Designing a small binder for a DUF3221 protein

The target was a DUF3221 domain-containing protein from Paenibacillus lentus, possibly just one domain of it. Its site combined strands, which offered backbone hydrogen bonds and hydrophobic side chains, with loops carrying polar and charged groups.

Target sequence: MILVVKNHVTDLKNKSIEKIIEEADPNAIWITTDRATYDSILIGDHVKIKDIGTVLQSYPGQTKGKVTKME

Starting binder, 93 residues: GVEVKSLKEVLKIIEEFKRRKDIKVKAADLDVIEKKDGIIRGILTIIYKENGRERVRKFELTLSKDEYMRLWNAAMSVANVVYDKGMFVAVKQ

This is the structural model for those sequences.
């Protein structure tokens, strides 16, 4: 799984997962993606998400989807 | 073009978009524009096709965190693409 967040979360390598989730509130979602996509994406990559399945009503959100690197 | 609406009004519009066969929702994005005292001001942008024409609607809402998450989940349920500006990978597990 990968955690995707929106803006305002910095200094990722010095923060616990819990701290990252807290700082991203309310804009964080866990995405299950295929192995090839998972292996190709790096922390810090800008992405978009497509073909989203059911999103669990939780924070962070949880879903399956296709993730595409933006640049 | 920003329409100020309540959560109930916007959820009803989303359900209508799901029901209407002449509407295809392409993308949705929900942005926080202000967060203060447990209240979130957000803008929901929905990009959709209606009768083959691309249209955009923007809604401004004032929400609790729980209401924001409900709106976010509803928007995700109707759109094929989550809006891609400013999203990045923070964790891999």
């Amino acid at each position: 799984m990968i955690l995707v967040v929106k803006n305002h979360v910095t200094d990722l390598k010095n923060k616990s997962i819990e701290k990252i989730i807290e700082e991203a509130d309310p804009n964080a979602i866990w995405i299950t993606t295929d192995r090839a996509t998972y292996d190709s994406i790096l922390i810090g990559d800008h992405v978009k998400i497509k073909d989203i399945g059911t999103v669990l009503q939780s924070y962070p959100g949880q879903t399956k989807g296709k993730v595409t690197k933006m640049e | 073009g920003v329409e100020v609406k309540s959560l109930k009004e916007v959820l009803k519009i989303i359900e209508e978009f799901k029901r209407r066969k002449d509407i295809k929702v392409k993308a949705a994005d929900l942005d926080v524009i202000e967060k203060k005292d447990g209240i979130i001001r957000g803008i929901l942008t929905i990009i959709y096709k209606e009768n083959g024409r691309e249209r955009v609607r923007k809604f401004e809402l004032t929400l609790s965190k729980d209401e924001y998450m409900r709106l976010w989940n509803a928007a995700m349920s109707v759109a094929n693409v989550v809006y891609d500006k400013g999203m990045f990978v923070a964790v891999k597990q």

The binder's first strand and second helix met target residues including K6, D25 and Q57, while its tail, a loop and a final strand, ran alongside target L3 to N7. All structures and outcomes here were computed, and none was checked by experiment. Each trial modified the current lead, the best design up to that point.

1. The replacements were M to Q at position 87 and F to Q at position 88. In the binder's tail, M87 had rested on target V4 and I49, and F88 on V5, V9, L12 and H46. The pair seemed to leave predicted affinity about where it was. Q87 kept methionine's contacts, while Q88 lost hydrophobic packing but hydrogen-bonded to the target's G44 backbone. Backbone pairing survived, perhaps cushioning the change, and the starting design remained the lead.

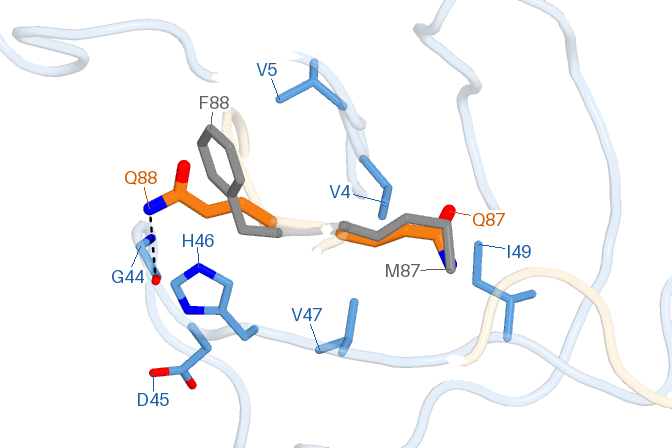
M to Q at position 87 and F to Q at position 88, with old side chains gray, new ones orange, and target residues including V4, V5 and H46 blue. Dashes in these pictures mark polar contacts in a single prediction; the text goes by what most predictions agree on, which may be fewer bonds.

2. The first strand received D to Y at position 29 and D to N at position 31. Both aspartates had formed salt bridges with target K6. The prediction classed this mutant as affinity-reducing. No reliable bound arrangement emerged, so the cause was uncertain: removing both negative charges may have mattered, or tyrosine may have disturbed the strand.

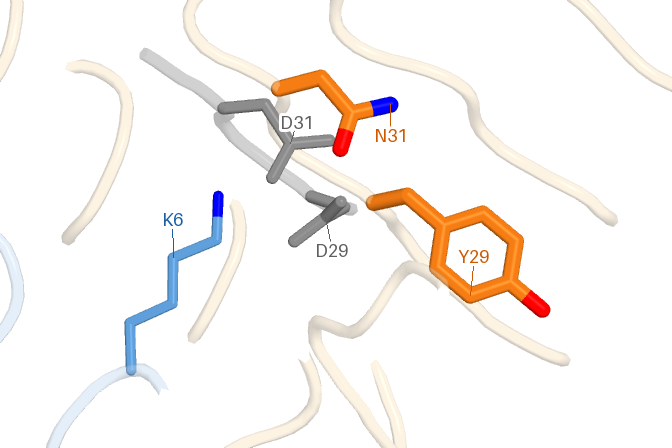
D to Y at position 29 and D to N at position 31, with target K6.

3. This trial combined D to L at position 84 with F to Y at position 88. Loop residue D84 had grazed target K48 and M70, while F88 lay against V5, V9, L12 and H46. With these introduced, modelled binding held roughly steady, and the lead was unchanged. L84 made only faint contact, and Y88 settled on target V4, suggesting that the tail could rearrange at little cost.

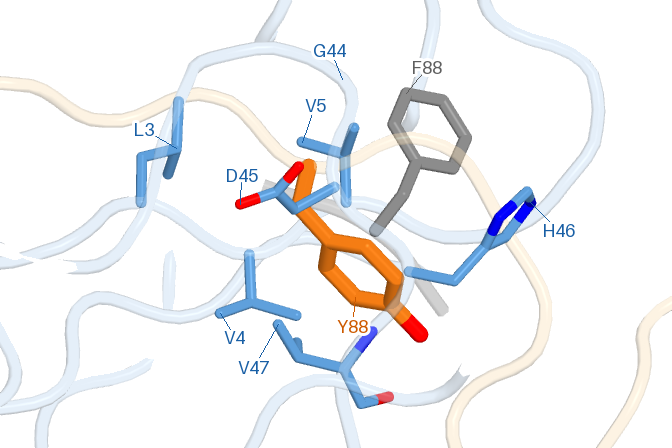
F to Y at position 88, with target V4, V5 and H46.

4. Next came N to W at position 73 and F to L at position 88. N73, on the second helix, had touched target Q57, and F88 had covered the patch around V5. The predicted effect on affinity was beneficial, and this became the current lead. W73 spread across target I29, V55, Q57 and G61, while L88 met V47. The broad indole ring plausibly buried surface beyond asparagine's reach, though neither replacement was tested alone.

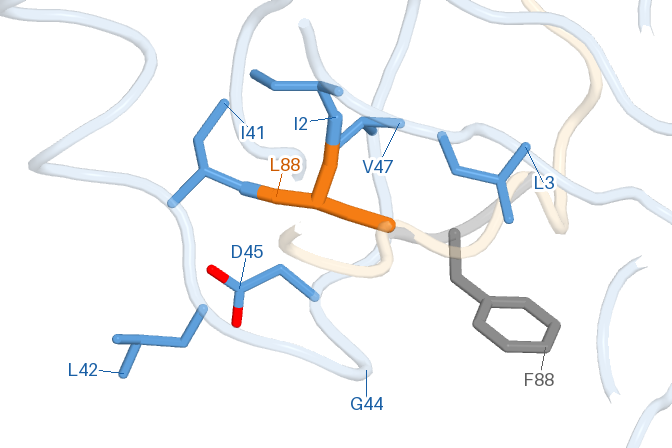
F to L at position 88, with target L3, D45 and V47.

5. The replacements were D to E at position 31 and V to G at position 81. D31 had formed a salt bridge with target K6, while loop residue V81 had no consistent partner in the current lead. Computed affinity appeared higher, and both were carried forward. E31 only brushed K6, but G81 paired with the backbone of target I49. Glycine's flexibility may have let the loop approach that strand.

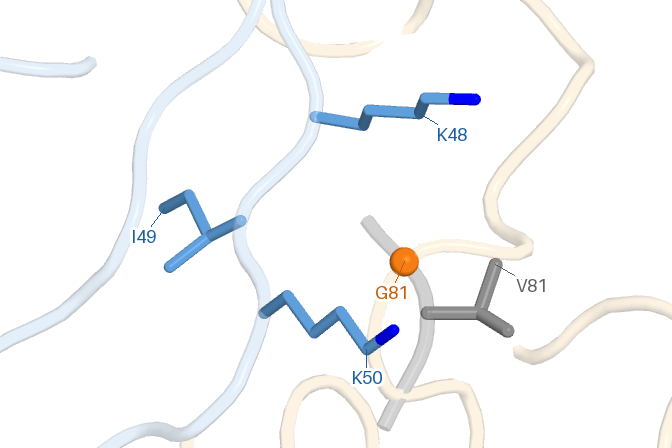
V to G at position 81, with target K48, I49 and K50.

6. This trial paired W to Q at position 72 with M to Q at position 87. Helix residue W72 had covered target K6, N27, A28 and I29, and M87's backbone had bonded to N7. The mutant's predicted classification was affinity-reducing. Q87 kept that bond, but Q72 offered only a hydrogen bond to N27, and binder W73 lost target Q57. Reduced aromatic packing was the likelier explanation.

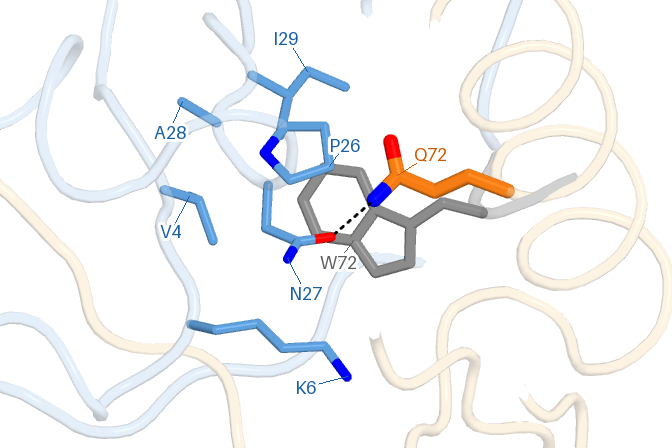
W to Q at position 72, with target K6, N27, A28 and I29.

7. The tail loop received G to A at position 81 and M to I at position 87. The old residues had made backbone hydrogen bonds with target I49 and N7, respectively. Introducing the pair gave looser modelled binding. I87 nestled against target V5, N7, V9 and L12, but A81 had no lasting contact. Like valine before it, alanine may have hindered a backbone shape open to glycine.

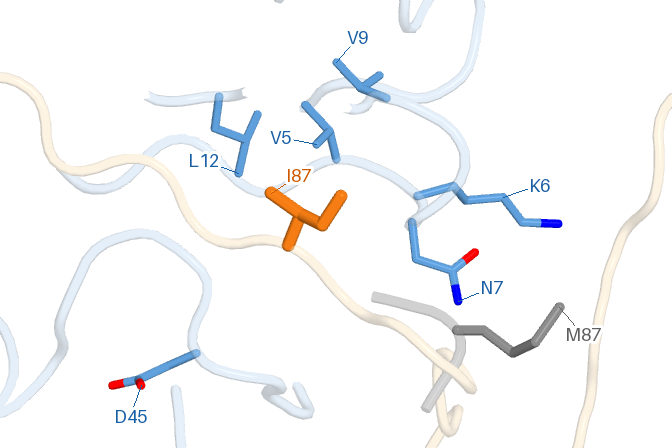
M to I at position 87, with target V5, N7, V9 and L12 and the old binder overlaid on the new pose.

8. Next were E to P at position 31 and M to F at position 87. E31 had skimmed target K6, and M87 had paired with N7's backbone. The expected effect on affinity was strongly detrimental. F87 packed widely around target V4 and I49, yet P31 made no stable contact and binder L30 lost its hydrogen bond to K6. Proline, lacking a backbone amide hydrogen, may have distorted the first strand, although the tail's contacts also shifted.

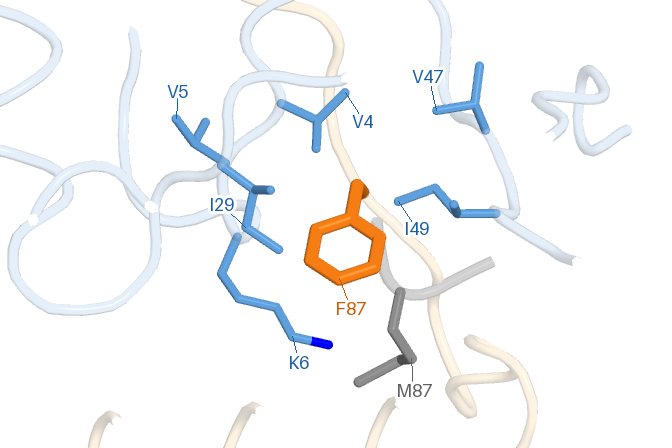
M to F at position 87, with target V4, K6, I29 and I49 and the old binder overlaid on the new pose.

9. The replacements were M to L at position 76 and L to Y at position 88. In the current lead, helix residue M76 touched target I29 and I52, and L88 touched V4, K6, V47 and I49. The pair seemed to leave predicted affinity higher, making a new lead. L76 made only light contact, but neighboring S77 reached target I52. Y88 paired with target V5's backbone and leaned on N7 and H46, while binder D84 gained a salt bridge to K6. Since tyrosine had also appeared in neutral trial 3, any benefit from it probably depended on its surroundings.

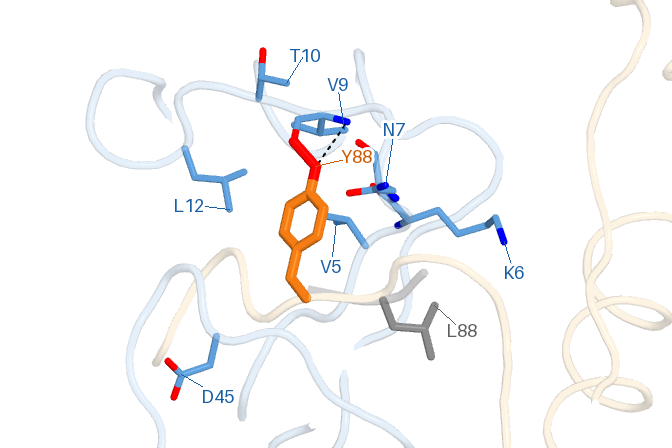
L to Y at position 88, with target V5, K6 and N7.

10. The second helix received K to Q at position 65 and Y to F at position 68. K65 had formed a salt bridge with target D25 and touched P26 and Y59, while Y68 had rested on P26 and hydrogen-bonded to N27. With both introduced, predicted binding was far looser. The complex could not be modelled with confidence. Losing lysine's charge and tyrosine's hydroxyl together may have unmoored the helix from this target loop.

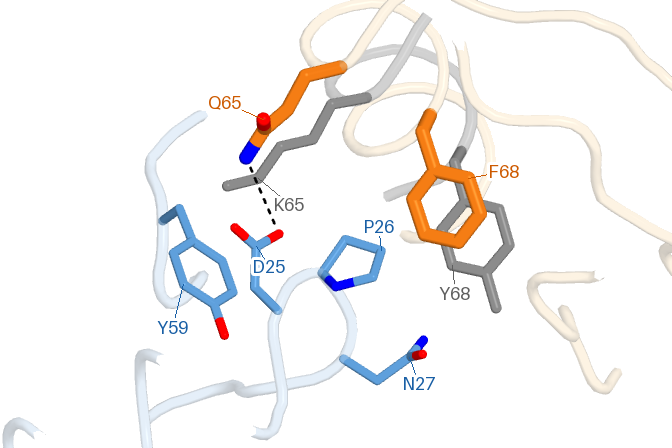
K to Q at position 65 and Y to F at position 68, with target D25, P26, N27 and Y59.

11. This trial combined L to I at position 76 with A to T at position 90. L76 had grazed target I49 and I52, while A90, in the final strand, had paired with L3 and touched V5 and L12. The computed classification was strongly affinity-reducing. I76 packed against I52 and T90 added contacts, but binder K65, W72 and S77 lost some packing. These mixed changes did not explain so large a drop, though beta-branched isoleucine often suits helices less well than leucine.

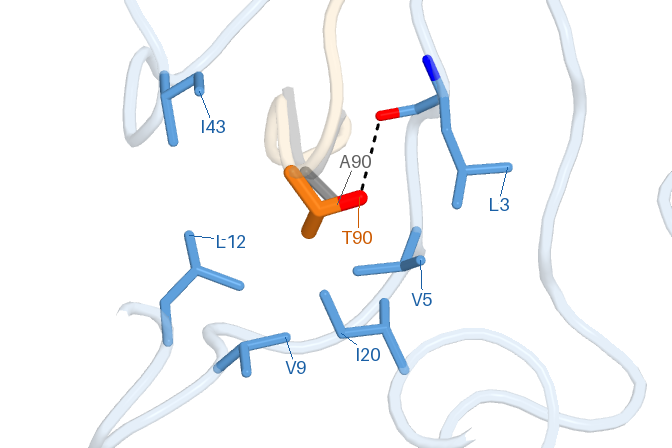
A to T at position 90, with target L3, V5, V9, L12 and I20.

12. Next came K to R at position 35 and M to R at position 87. K35, on the first strand, had held target D25 by salt bridge and hydrogen bond, and M87 had paired with N7. The predicted effect on affinity was beneficial, and both joined the current lead. The arginines preserved those interactions. Elsewhere, binder L30 regained its bond to target K6 and binder D66 met Q57, while salt bridges to K6 disappeared. No single contact clearly explained the gain.

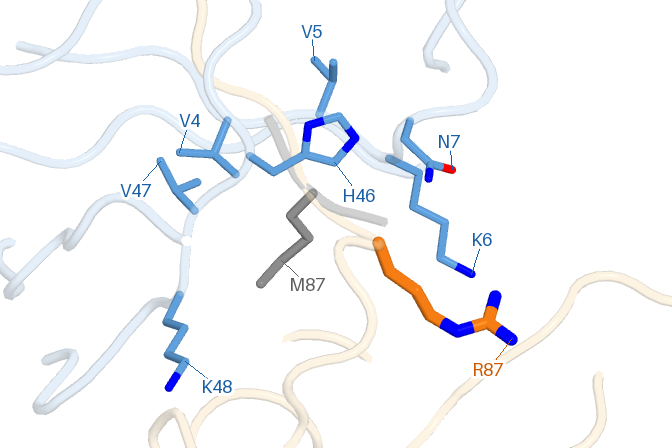
M to R at position 87, with target K6, N7 and H46.

13. The replacements were R to V at position 35 and A to I at position 90. R35 had gripped target D25, while A90 by now touched V47 and paired with G44 and D45. These appeared to leave predicted affinity far lower. No trustworthy pose was found. Valine could not supply the salt bridge, and isoleucine may have crowded the strand, so either could have been responsible.

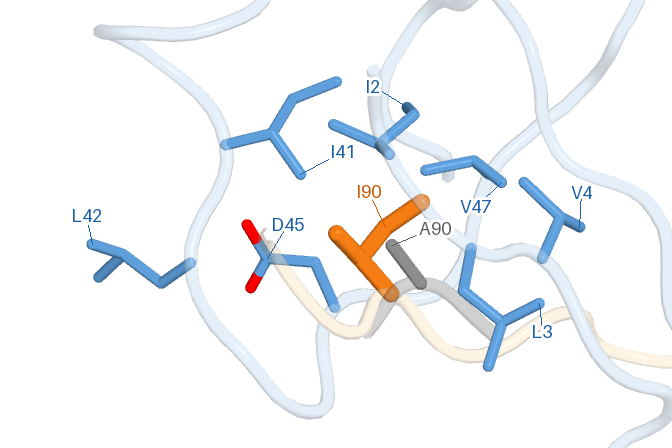
A to I at position 90, with target L3, D45 and V47.

14. This trial paired W to N at position 73 with A to V at position 90. W73 had covered target V55, Q57 and G61, and A90 had sat against V47. The mutant was predicted to be strongly affinity-reducing. Its placement was too uncertain to read contacts from. Removing the indole may have cost packing, and a beta-branched residue at position 90 again accompanied a steep fall.

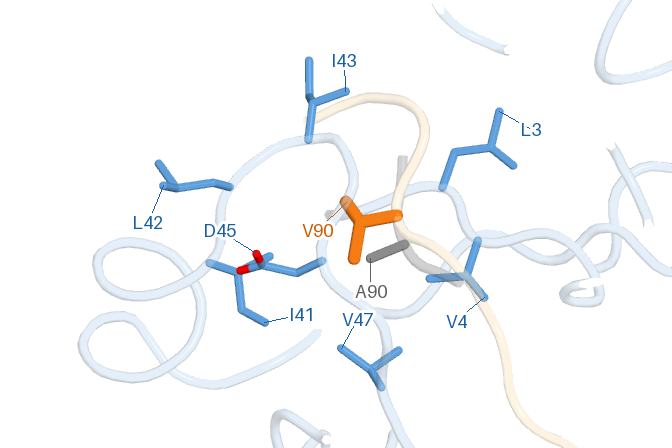
A to V at position 90, with target I41, D45 and V47.

15. Next were E to K at position 31 and K to R at position 92. E31 had lightly touched target K6, while K92, near the binder's end, had lain against Y38 and I41 and bonded to their backbones. Introducing them loosened modelled binding. R92 touched target I2 and hydrogen-bonded to Y38, but lost those backbone bonds. K31 remained near K6, so charge repulsion may also have contributed.

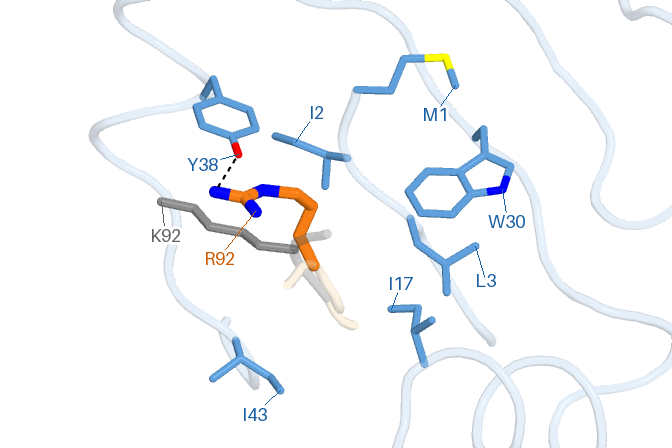
K to R at position 92, with target I2, Y38 and I43.

16. The replacements were R to S at position 70 and Y to W at position 88. Helix residue R70 had leaned on target Q57, and Y88 on V4 and K6. The expected effect on affinity was strongly detrimental. W88 packed more widely, but S70 scarcely reached Q57, and binder D66 lost it too. A weaker hold on that loop, or strain from the larger ring, may have outweighed the added packing.

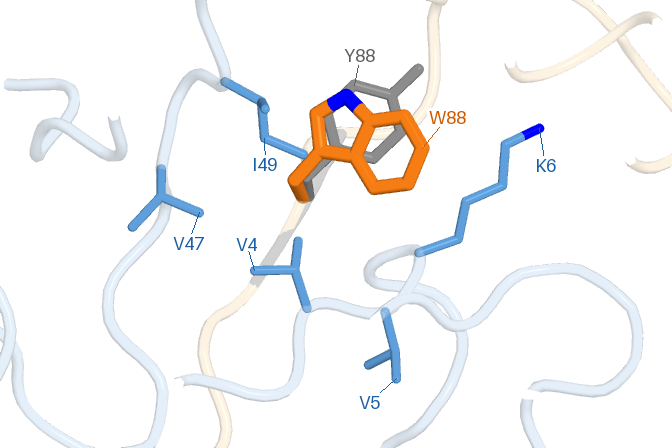
Y to W at position 88, with target V4, V5, K6, V47 and I49.

The best design came from trial 12. It had a confidently modelled interface and was predicted to bind far better than the start, carrying the replacements E31, R35, W73, L76, G81, R87 and Y88.

Final binder: GVEVKSLKEVLKIIEEFKRRKDIKVKAADLEVIERKDGIIRGILTIIYKENGRERVRKFELTLSKDEYMRLWWAALSVANGVYDKGRYVAVKQ

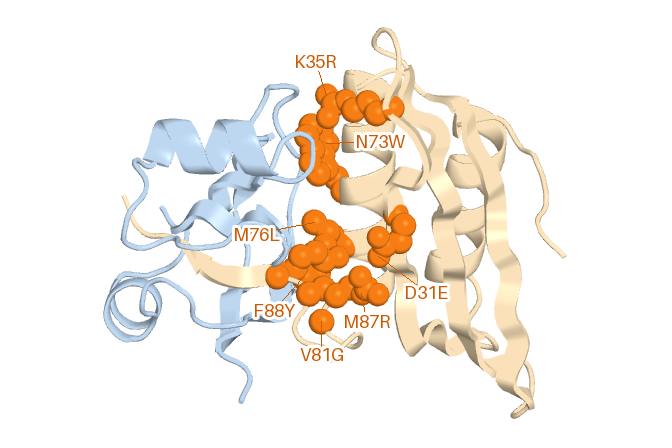
The final complex, with the target pale blue, the binder pale orange and side chains that differ from the start as orange spheres.

Because replacements came in pairs, preferences at single positions remained inferences. The predictions favored positive side chains at binder positions 35 and 65 beside target D25, and a tyrosine at 68 to hydrogen-bond with N27. They also favored large aromatic rings at 72 and 73, covering target N27 to I29 and the loop around Q57, supported by a long side chain at 70 and leucine at 76.

In the tail, the predictions favored backbone pairing, with glycine at 81, a small alanine at 90 and lysine at 92. The valines at 89 and 91, never varied, supplied hydrophobic packing. Positions 87 and 88 accepted several chemistries and often switched partners, but extra hydrophobic contact there did not guarantee better predicted binding. The changes to avoid, on this evidence, were beta-branched residues at 90, proline or lysine at 31, removing the acids at 29 and 31 together, and stripping the helix of its rings or polar anchors.